Scientist: The target is the signal recognition particle 9 kDa protein from Nyssorhynchus, or possibly one domain of it: MVFVKSWEDFEIAAENMYMANPCQCRFTMKYTHARGAVVLKLTDNSKCVQYKTEVLSELKRIEKFSGNLIQMMASRE

The starting antibody Fv is: VH: QVQLVQSGAEVKKPGASVKVSCKAFGYTFRKFGIHWVRQAPGQGLEWVGWISNNVDKTNYAQKFQGRVTMTRDTSISTAYMELSRLRSDDTAVYYCARIRGFRDALAIWGQGTMVTVSS VL: DIQMTQSPSSVSASVGDRVTIACRASESIDSDLNWYQQRPGKAPQLLIYAAKRLQSGVPSRFSGSGSGTDFTLTINSLQPEDFATYYCQQSDDYPFTFGGGTKLEIK

Modelled complex:
């Protein structure tokens, strides 16, 4: 399990991972009620990158990122 | 290799409509939305709107609401922008553009389509 | 709508100079600020995204800085090919909006 410390590092790593291997990537986003935190995870079964935040002001950029990613993953050839 | 190729120049009279096409090459068209940006002669860049990659969701700048329609045909990897009730101040180069990746920065641009509106 | 104010509107400089272009947003856009270069008669080209990240193929003499409302594009050691018009643009919220442009001319 690898947690990156900044959103910038997560976003760059996730983009690189997805663009290299788009068909193998899986994305999850979880809210952990006990800690009031959001955890994002992207994996392609060989690499895994995660980011955790308790800062609500980050939700807008997280929503934009996950919306774009989910749309790309859900699109059909 | 990744490329957007637009339809040719158009000359229109006031009150007419124009439909500009934007054909995508070198990437999976359905994975990215298309933005439209215009530039009047000697002026800056102005965002016209966007059409989504997966559903026909659109967002238009307020000044174009009711006059612009953005569509796409995924079977031929082509996006369209139609602007109706043309006025002389709609004279501009119209660009289609695609975002870079996860950030909404516009990394891929078409060559532009000159639309001239004159009586 | 988020207004983008860009300054100066033009700047005259020599090859080898260091040039700084400012861009200010009317409200916070975090780091959703992009910079474009446009040569006459050509489509714009992305230089910098996310305020400070260089687009692939962009020379390292270009750099971006800032967050929130105040942003700067810096060109170190100007080259002949750098004489163009530069635009900032926010991609934080629709409608996306551009600065008015900065025309960089050779002295």
């Amino acid at each position: 399990m690898v947690f990156v410390k900044s959103w910038e590092d997560f976003e760059i790593a996730a983009e690189n991972m997805y663009m290299a291997n788009p068909c193998q990537c899986r994305f999850t986003m979880k809210y952990t009620h006990a800690r009031g935190a959001v955890v994002l995870k992207l994996t392609d079964n060989s690499k895994c990158v995660q980011y955790k935040t308790e800062v609500l002001s980050e939700l807008k950029r997280i929503e934009k990122f996950s919306g774009n990613l989910i749309q790309m993953m859900a699109s059909r050839e | 290799q990744v490329q957007l190729v637009q339809s040719g120049a158009e000359v229109k009279k006031p009150g007419a409509s124009v439909k500009v096409s934007c054909k995508a090459f070198g990437y999976t068209f359905r994975k990215f939305g298309i933005h439209w940006v215009r530039q009047a002669p000697g002026q800056g860049l102005e965002w016209v709107g966007w059409i989504s990659n997966n559903v026909d969701k659109t967002n238009y700048a307020q000044k174009f609401q009711g006059r612009v329609t953005m569509t796409r045909d995924t079977s031929i990897s082509t996006a369209y922008m139609e602007l109706s009730r043309l006025r002389s101040d709609d004279t501009a180069v119209y660009y289609c553009a695609r975002i870079r990746g996860f950030r909404d920065a516009l990394a891929i641009w078409g060559q532009g389509t000159m639309v001239t509106v004159s009586s | 709508d988020i207004q983008m104010t860009q300054s100066p509107s033009s700047v005259s400089a020599s090859v080898g100079d260091r040039v700084t272009i400012a861009c200010r947003a009317s409200e916070s856009i975090d780091s959703d600020l992009n910079w474009y270069q446009q040569r006459p008669g050509k489509a714009p080209q992305l230089l910098i995204y996310a305020a400070k990240r260089l687009q692939s193929g962009v020379p390292s003499r270009f750099s971006g800085s800032g967050s929130g409302t105040d942003f700067t594009l810096t060109i170190n050691s100007l080259q002949p090919e750098d004489f163009a018009t530069y635009y900032c643009q926010q991609s934080d919220d629709y409608p996306f909006t551009f600065g008015g442009g900065t025309k960089l001319e050779i002295k």

How does it sit?

Colleague: All structures and binding effects here are computed, and none of these antibodies has been made or tested. I number each chain sequentially and mark antibody residues VH or VL; unmarked residues are the target's.

The Fv lies against helices, with VH F102 of CDR-H3 on a largely hydrophobic patch. Basic antibody side chains meet E11 and E15, acidic ones meet K60 and K64, and CDR-H1 reaches M72, S75 and E77. This is our baseline.

Scientist: What about VH N54->Q? That CDR-H2 asparagine only grazes Q71, A74 and S75.

Colleague: Predicted binding is essentially unchanged, so the baseline stays. Glutamine rests against Q71 and hydrogen-bonds to S75, but those contacts bring no evident benefit.

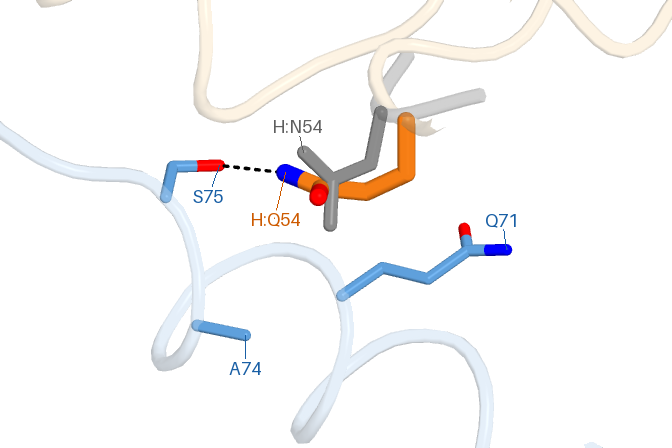
VH N54->Q near Q71, A74 and S75, with the old side chain gray, the new one orange and target residues blue. The close-ups each come from a single predicted structure, whose polar contacts are dashed; the text counts only contacts that most of the models share.

Scientist: And VH F102->W? The phenylalanine contacts A14, E15, Y18, F65, L69 and M72, while its backbone hydrogen-bonds to E15 and N68.

Colleague: That swap is predicted to diminish binding. No reliable pose emerges, but tryptophan may be too bulky for the patch.

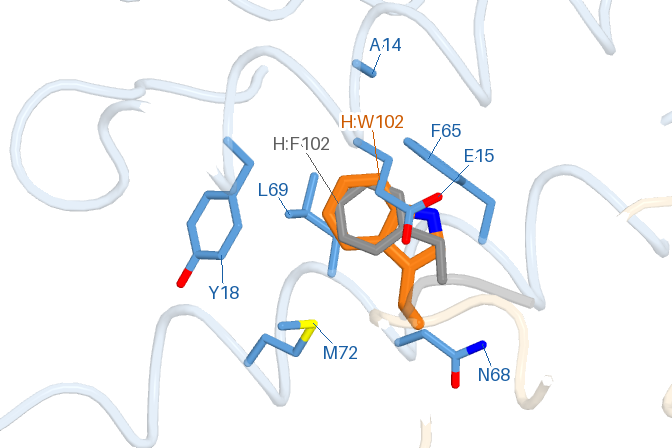
VH F102->W among E15, Y18, F65, L69 and M72.

Scientist: Consider VH F102->Y with VL R53->M/D92->Q. VL R53, in CDR-L2, pairs with E11 and touches I12; VL D92, in CDR-L3, pairs with K60.

Colleague: The predicted effect is negative, and the new contacts are uncertain. Losing the salt bridges or putting a hydroxyl in the hydrophobic patch could explain it.

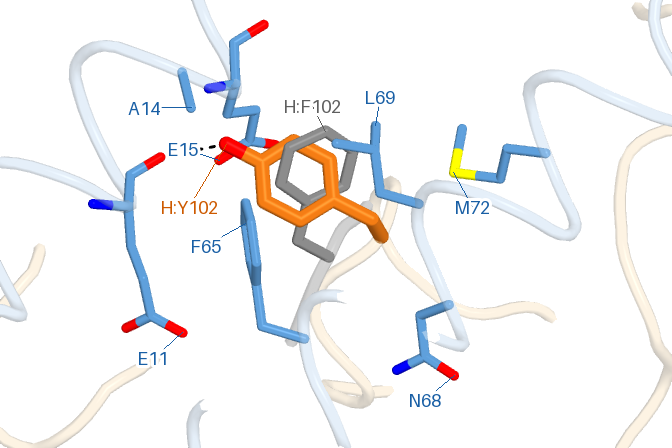
VH F102->Y near E15, F65, L69 and M72.

Scientist: What of VH N54->S/F102->L/R103->N/D104->Y? In CDR-H3, VH R103 forms a salt bridge with E11, while VH D104 pairs with K64 and hydrogen-bonds to N68.

Colleague: This variant is predicted to destabilize the complex. Its placement is unclear. Removing complementary charges is a plausible cause, though no swap is isolated.

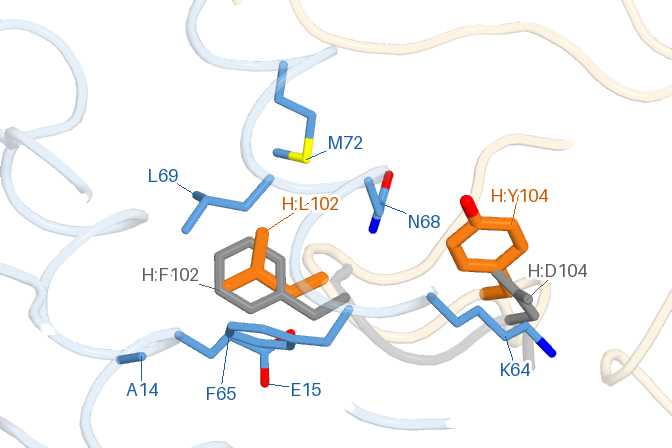
VH F102->L/D104->Y with E15, K64, F65 and N68.

Scientist: Take VL D32->Y alone. This CDR-L1 aspartate forms a salt bridge with K64.

Colleague: It is predicted to diminish binding. There is no dependable structure, but a bulky, neutral ring probably cannot replace a carboxylate beside that lysine.

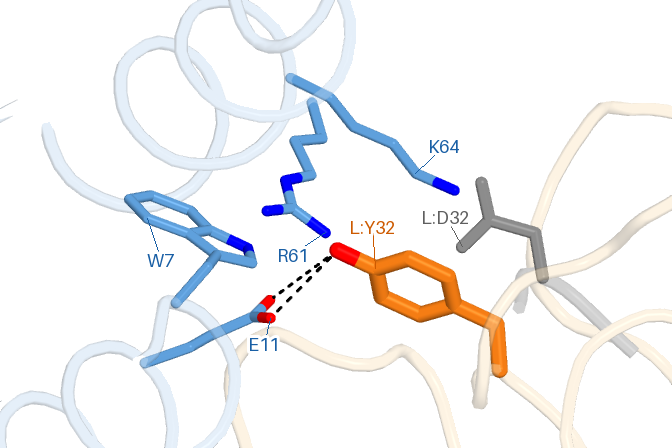
VL D32->Y near W7, E11, R61 and K64.

Scientist: How about VH K31->S/F102->L with VL F96->W? VH K31, in CDR-H1, hydrogen-bonds to S75 and the M72 backbone; VL F96, in CDR-L3, has no steady target contact.

Colleague: The predicted effect is neutral, and the baseline stands. Serine only brushes M72 and S75, and tryptophan makes no lasting contact. Leucine keeps the backbone bonds and contacts E15, F65, L69 and M72, suggesting that this patch does not require an aromatic ring.

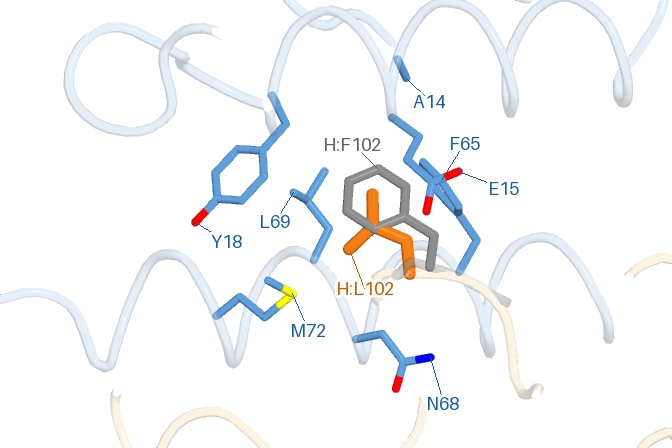
VH F102->L among A14, E15, Y18, F65, L69 and M72.

Scientist: And VH R30->Q/K31->M with VL R53->V? VH R30 skims S75, R76 and E77; the others hold M72 and S75, and E11 and I12, respectively.

Colleague: The predicted effect is negative, with no trustworthy pose. Methionine and valine cannot reproduce the old polar bonds, which may be the cost.

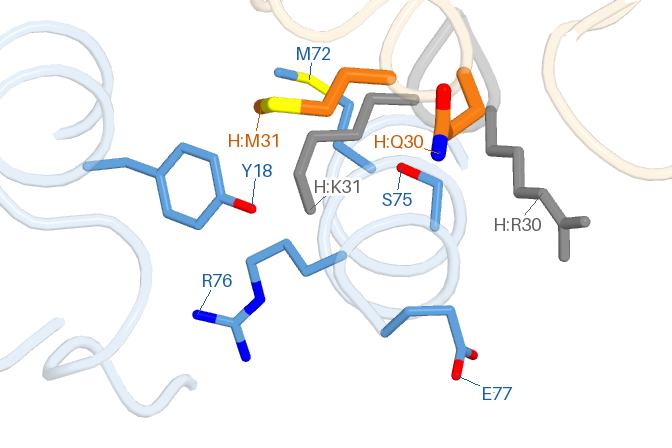
VH R30->Q/K31->M beside M72, S75, R76 and E77.

Scientist: What about VH T28->N/K31->N/I99->G? VH T28 hydrogen-bonds to E77, while VH I99, in CDR-H3, has no steady target contact.

Colleague: Together they are predicted to destabilize the complex. The geometry is unresolved; perhaps the asparagines disturb CDR-H1's bonds, or glycine loosens CDR-H3.

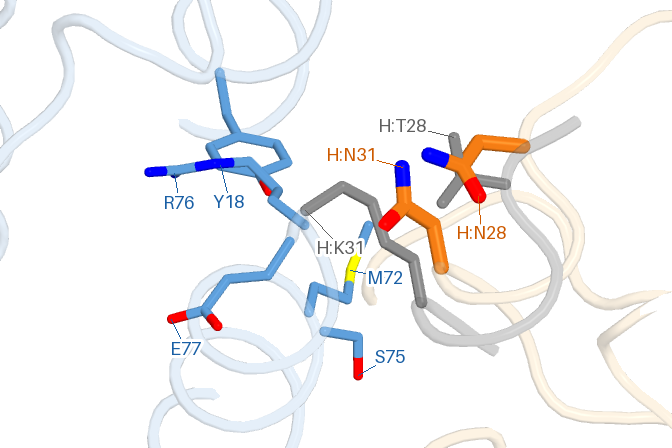
VH T28->N/K31->N near M72, S75 and E77.

Scientist: Suppose we take VL R53->N/S91->G/D92->M. Besides the salt bridges to E11 and K60, this involves backbone bonds from VL S91 and VL D92 to K64.

Colleague: That is predicted to diminish binding. New contacts cannot be assigned, but lost charge pairing is again a likely contributor.

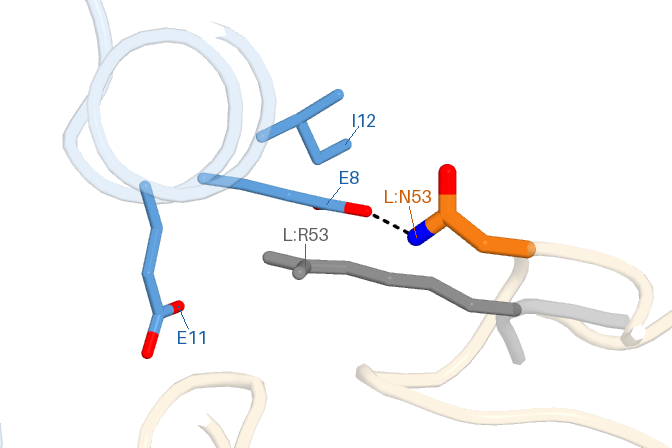
VL R53->N beside E8, E11 and I12.

Scientist: And VH I99->R alone, where isoleucine has no stable hold on the target?

Colleague: It is predicted to boost binding and becomes the baseline. Arginine lies against N68 and hydrogen-bonds to its side chain and backbone. Its length and polar tip probably reach partners that isoleucine cannot.

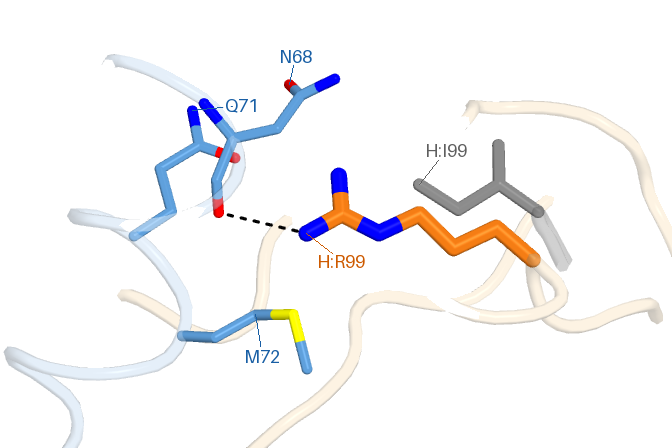
VH I99->R with N68, Q71 and M72.

Scientist: From there, what about VH R30->H/N53->L/R100->H? VH R30 now pairs with E77 and bonds to S75 and R76. VH N53, in CDR-H2, bonds to the Q71 backbone, and VH R100, in CDR-H3, pairs with E15.

Colleague: The predicted effect is negative, and the pose is doubtful. Histidine is shorter and mostly neutral, and leucine's side chain cannot hydrogen-bond, so several polar links may fail.

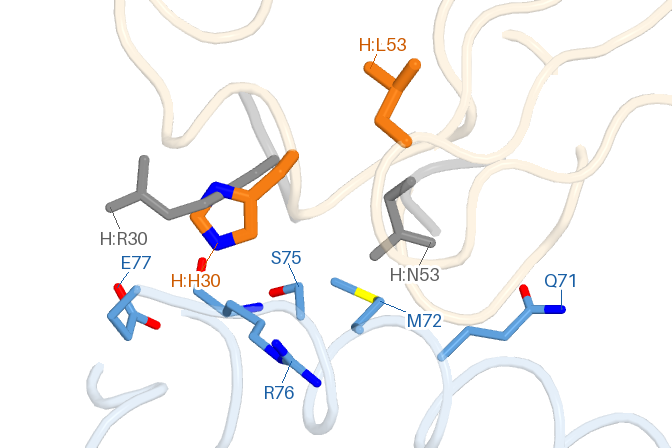
VH R30->H/N53->L, laid onto the earlier design's pose, near Q71, S75, R76 and E77.

Scientist: Consider VH F32->M/R99->L with VL D30->Q. VH F32 contacts M19 and M72, VH R99 holds N68, and VL D30, in CDR-L1, grazes K60.

Colleague: This variant is predicted to destabilize the complex. Without a firm pose, I can only suspect the loss of arginine's hydrogen bonds, among other changes.

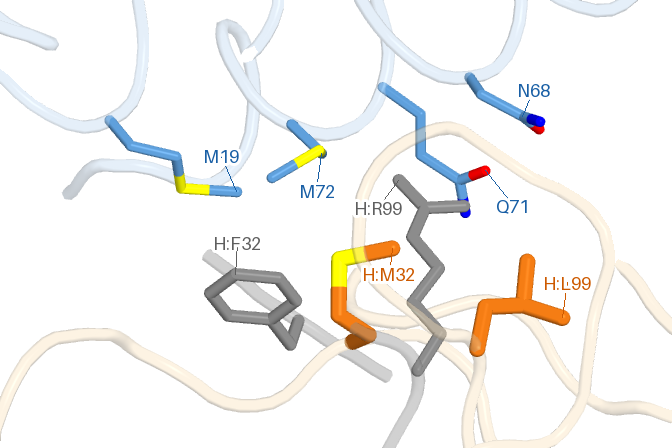
VH F32->M/R99->L near M19, N68, Q71 and M72.

Scientist: What of VH R103->H with VL S91->T/D92->T? The old residues engage E11, K64 and K60.

Colleague: The predicted effect is strongly negative. No clear arrangement emerges. Salt bridges on both chains are probably lost, and branched threonines might distort the backbone that holds K64.

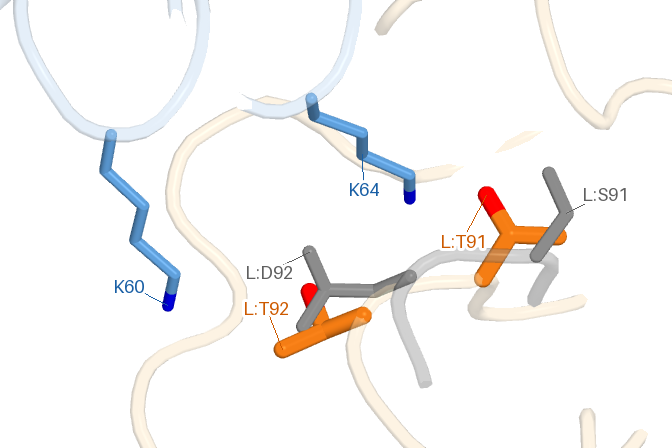
VL S91->T/D92->T beside K60 and K64.

Scientist: And VH T28->N/K31->N/R99->I? VH T28 now lacks steady contact, VH K31 still bonds to M72 and S75, and VH R99 to N68.

Colleague: They are predicted to diminish binding, leaving the contacts uncertain. Restoring isoleucine presumably gives up the N68 bonds, though the asparagines may also matter.

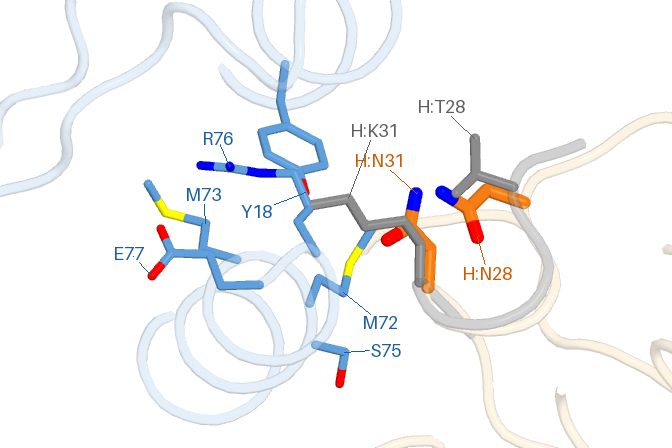
VH T28->N/K31->N near M72, M73, S75 and E77.

Scientist: How about VH K31->S/F32->Y/N54->L/F102->L? The old CDR-H1 pair contacts M19, M72 and S75, VH N54 grazes Q71, and VH F102 occupies the hydrophobic patch.

Colleague: This is predicted to boost binding greatly, and it becomes the baseline. VH S31 touches M72 and bonds to S75, while VH Y32 only brushes M19, Q71 and M72. VH L54 settles against Q71 and S75, and VH L102 retains the patch and backbone bonds.

Elsewhere, VH R30 and VH R99 gain hydrogen bonds to Q71, and VH D104 to N68. In exchange, VH R30 loses its E77 packing, VH N53 its Q71 backbone bond, and VH R99 its bond to the N68 side chain. A better overall fit seems likely, but no single swap earns the credit: VH K31->S/F102->L also appears in a neutral variant.

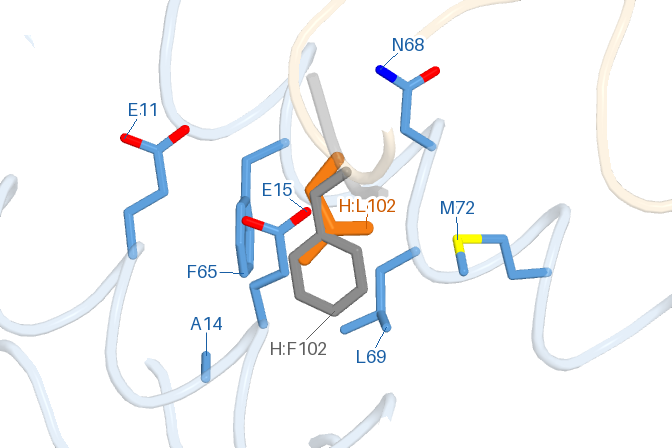
VH F102->L among E15, F65, N68, L69 and M72.

Scientist: Then VH S31->A with VL S91->D/D93->E? VH S31 contacts M72 and S75, the VL S91 backbone bonds to K64, and VL D93 pairs with K60.

Colleague: The combination is predicted to stabilize the complex and is carried forward. Alanine keeps the M72 contact but loses the S75 bond, while both VL contacts persist. The contacts don't explain the gain, although extra negative charge near K64 might help.

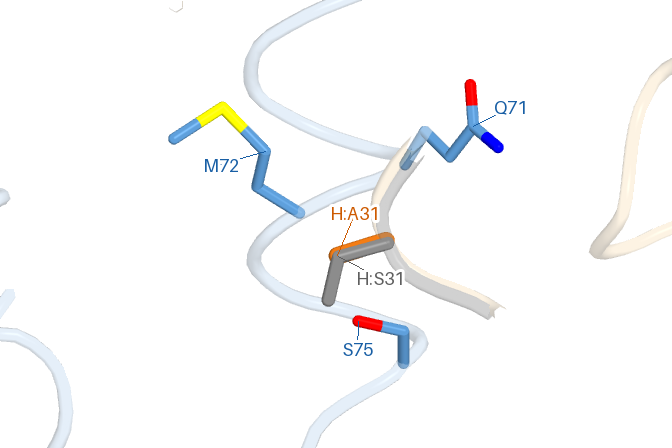
VH S31->A beside Q71, M72 and S75.

Scientist: What about VH R100->G, where arginine pairs with E15?

Colleague: The predicted effect is negative, so arginine stays. Glycine makes no steady contact. VH L54 also loses its S75 packing, and VL R53 a salt bridge to E8 present in the baseline, suggesting that the E15 pairing helps seat the whole Fv.

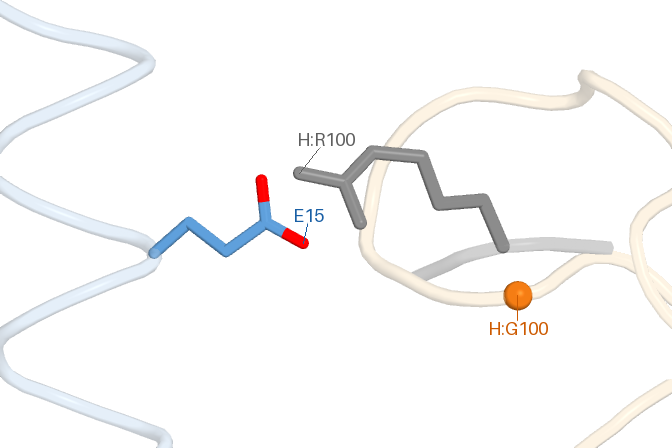
VH R100->G beside E15.

Scientist: Which design comes out best overall?

Colleague: The one carrying VH K31->A/F32->Y/N54->L/I99->R/F102->L and VL S91->D/D93->E. Its interface is confidently modelled, and it is predicted to bind far better than the start: VH: QVQLVQSGAEVKKPGASVKVSCKAFGYTFRAYGIHWVRQAPGQGLEWVGWISNLVDKTNYAQKFQGRVTMTRDTSISTAYMELSRLRSDDTAVYYCARRRGLRDALAIWGQGTMVTVSS VL: DIQMTQSPSSVSASVGDRVTIACRASESIDSDLNWYQQRPGKAPQLLIYAAKRLQSGVPSRFSGSGSGTDFTLTINSLQPEDFATYYCQQDDEYPFTFGGGTKLEIK

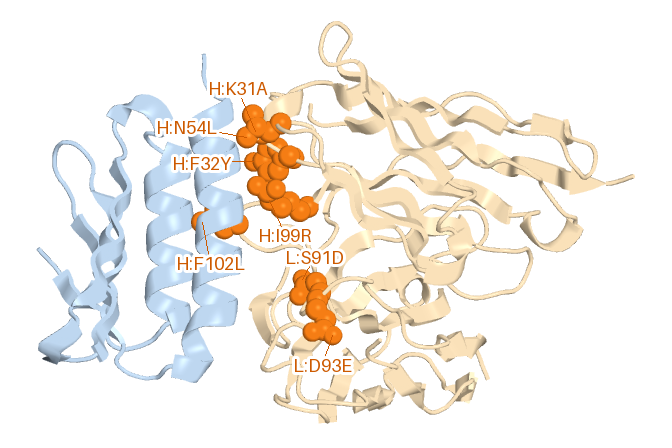
The final complex, with the target pale blue, the binder pale orange and side chains that differ from the start as orange spheres.

Scientist: So what does this target want from a binder?

Colleague: The predictions favor a hydrophobic center flanked by matched charges. Leucine at VH 102 covers F65, L69 and M72, and phenylalanine is also accommodated. Arginine at VH 99 reaches N68 and Q71, and is the only gain traced to a single swap. Alanine at VH 31 and tyrosine at VH 32 meet M72, and leucine at VH 54 meets Q71 and S75, though these are supported only in combinations.

Around them, the predictions favor positive side chains at VH 100, VH 103, VL 52 and VL 53, facing E8, E11 and E15. They favor acidic ones at VL 32 and VL 91 through 93, near K60 and K64, with CDR-L3's backbone bonds preserved. They argue against tryptophan at VH 102, tyrosine at VL 32, glycine at VH 100, and combinations that strip away those complementary charges.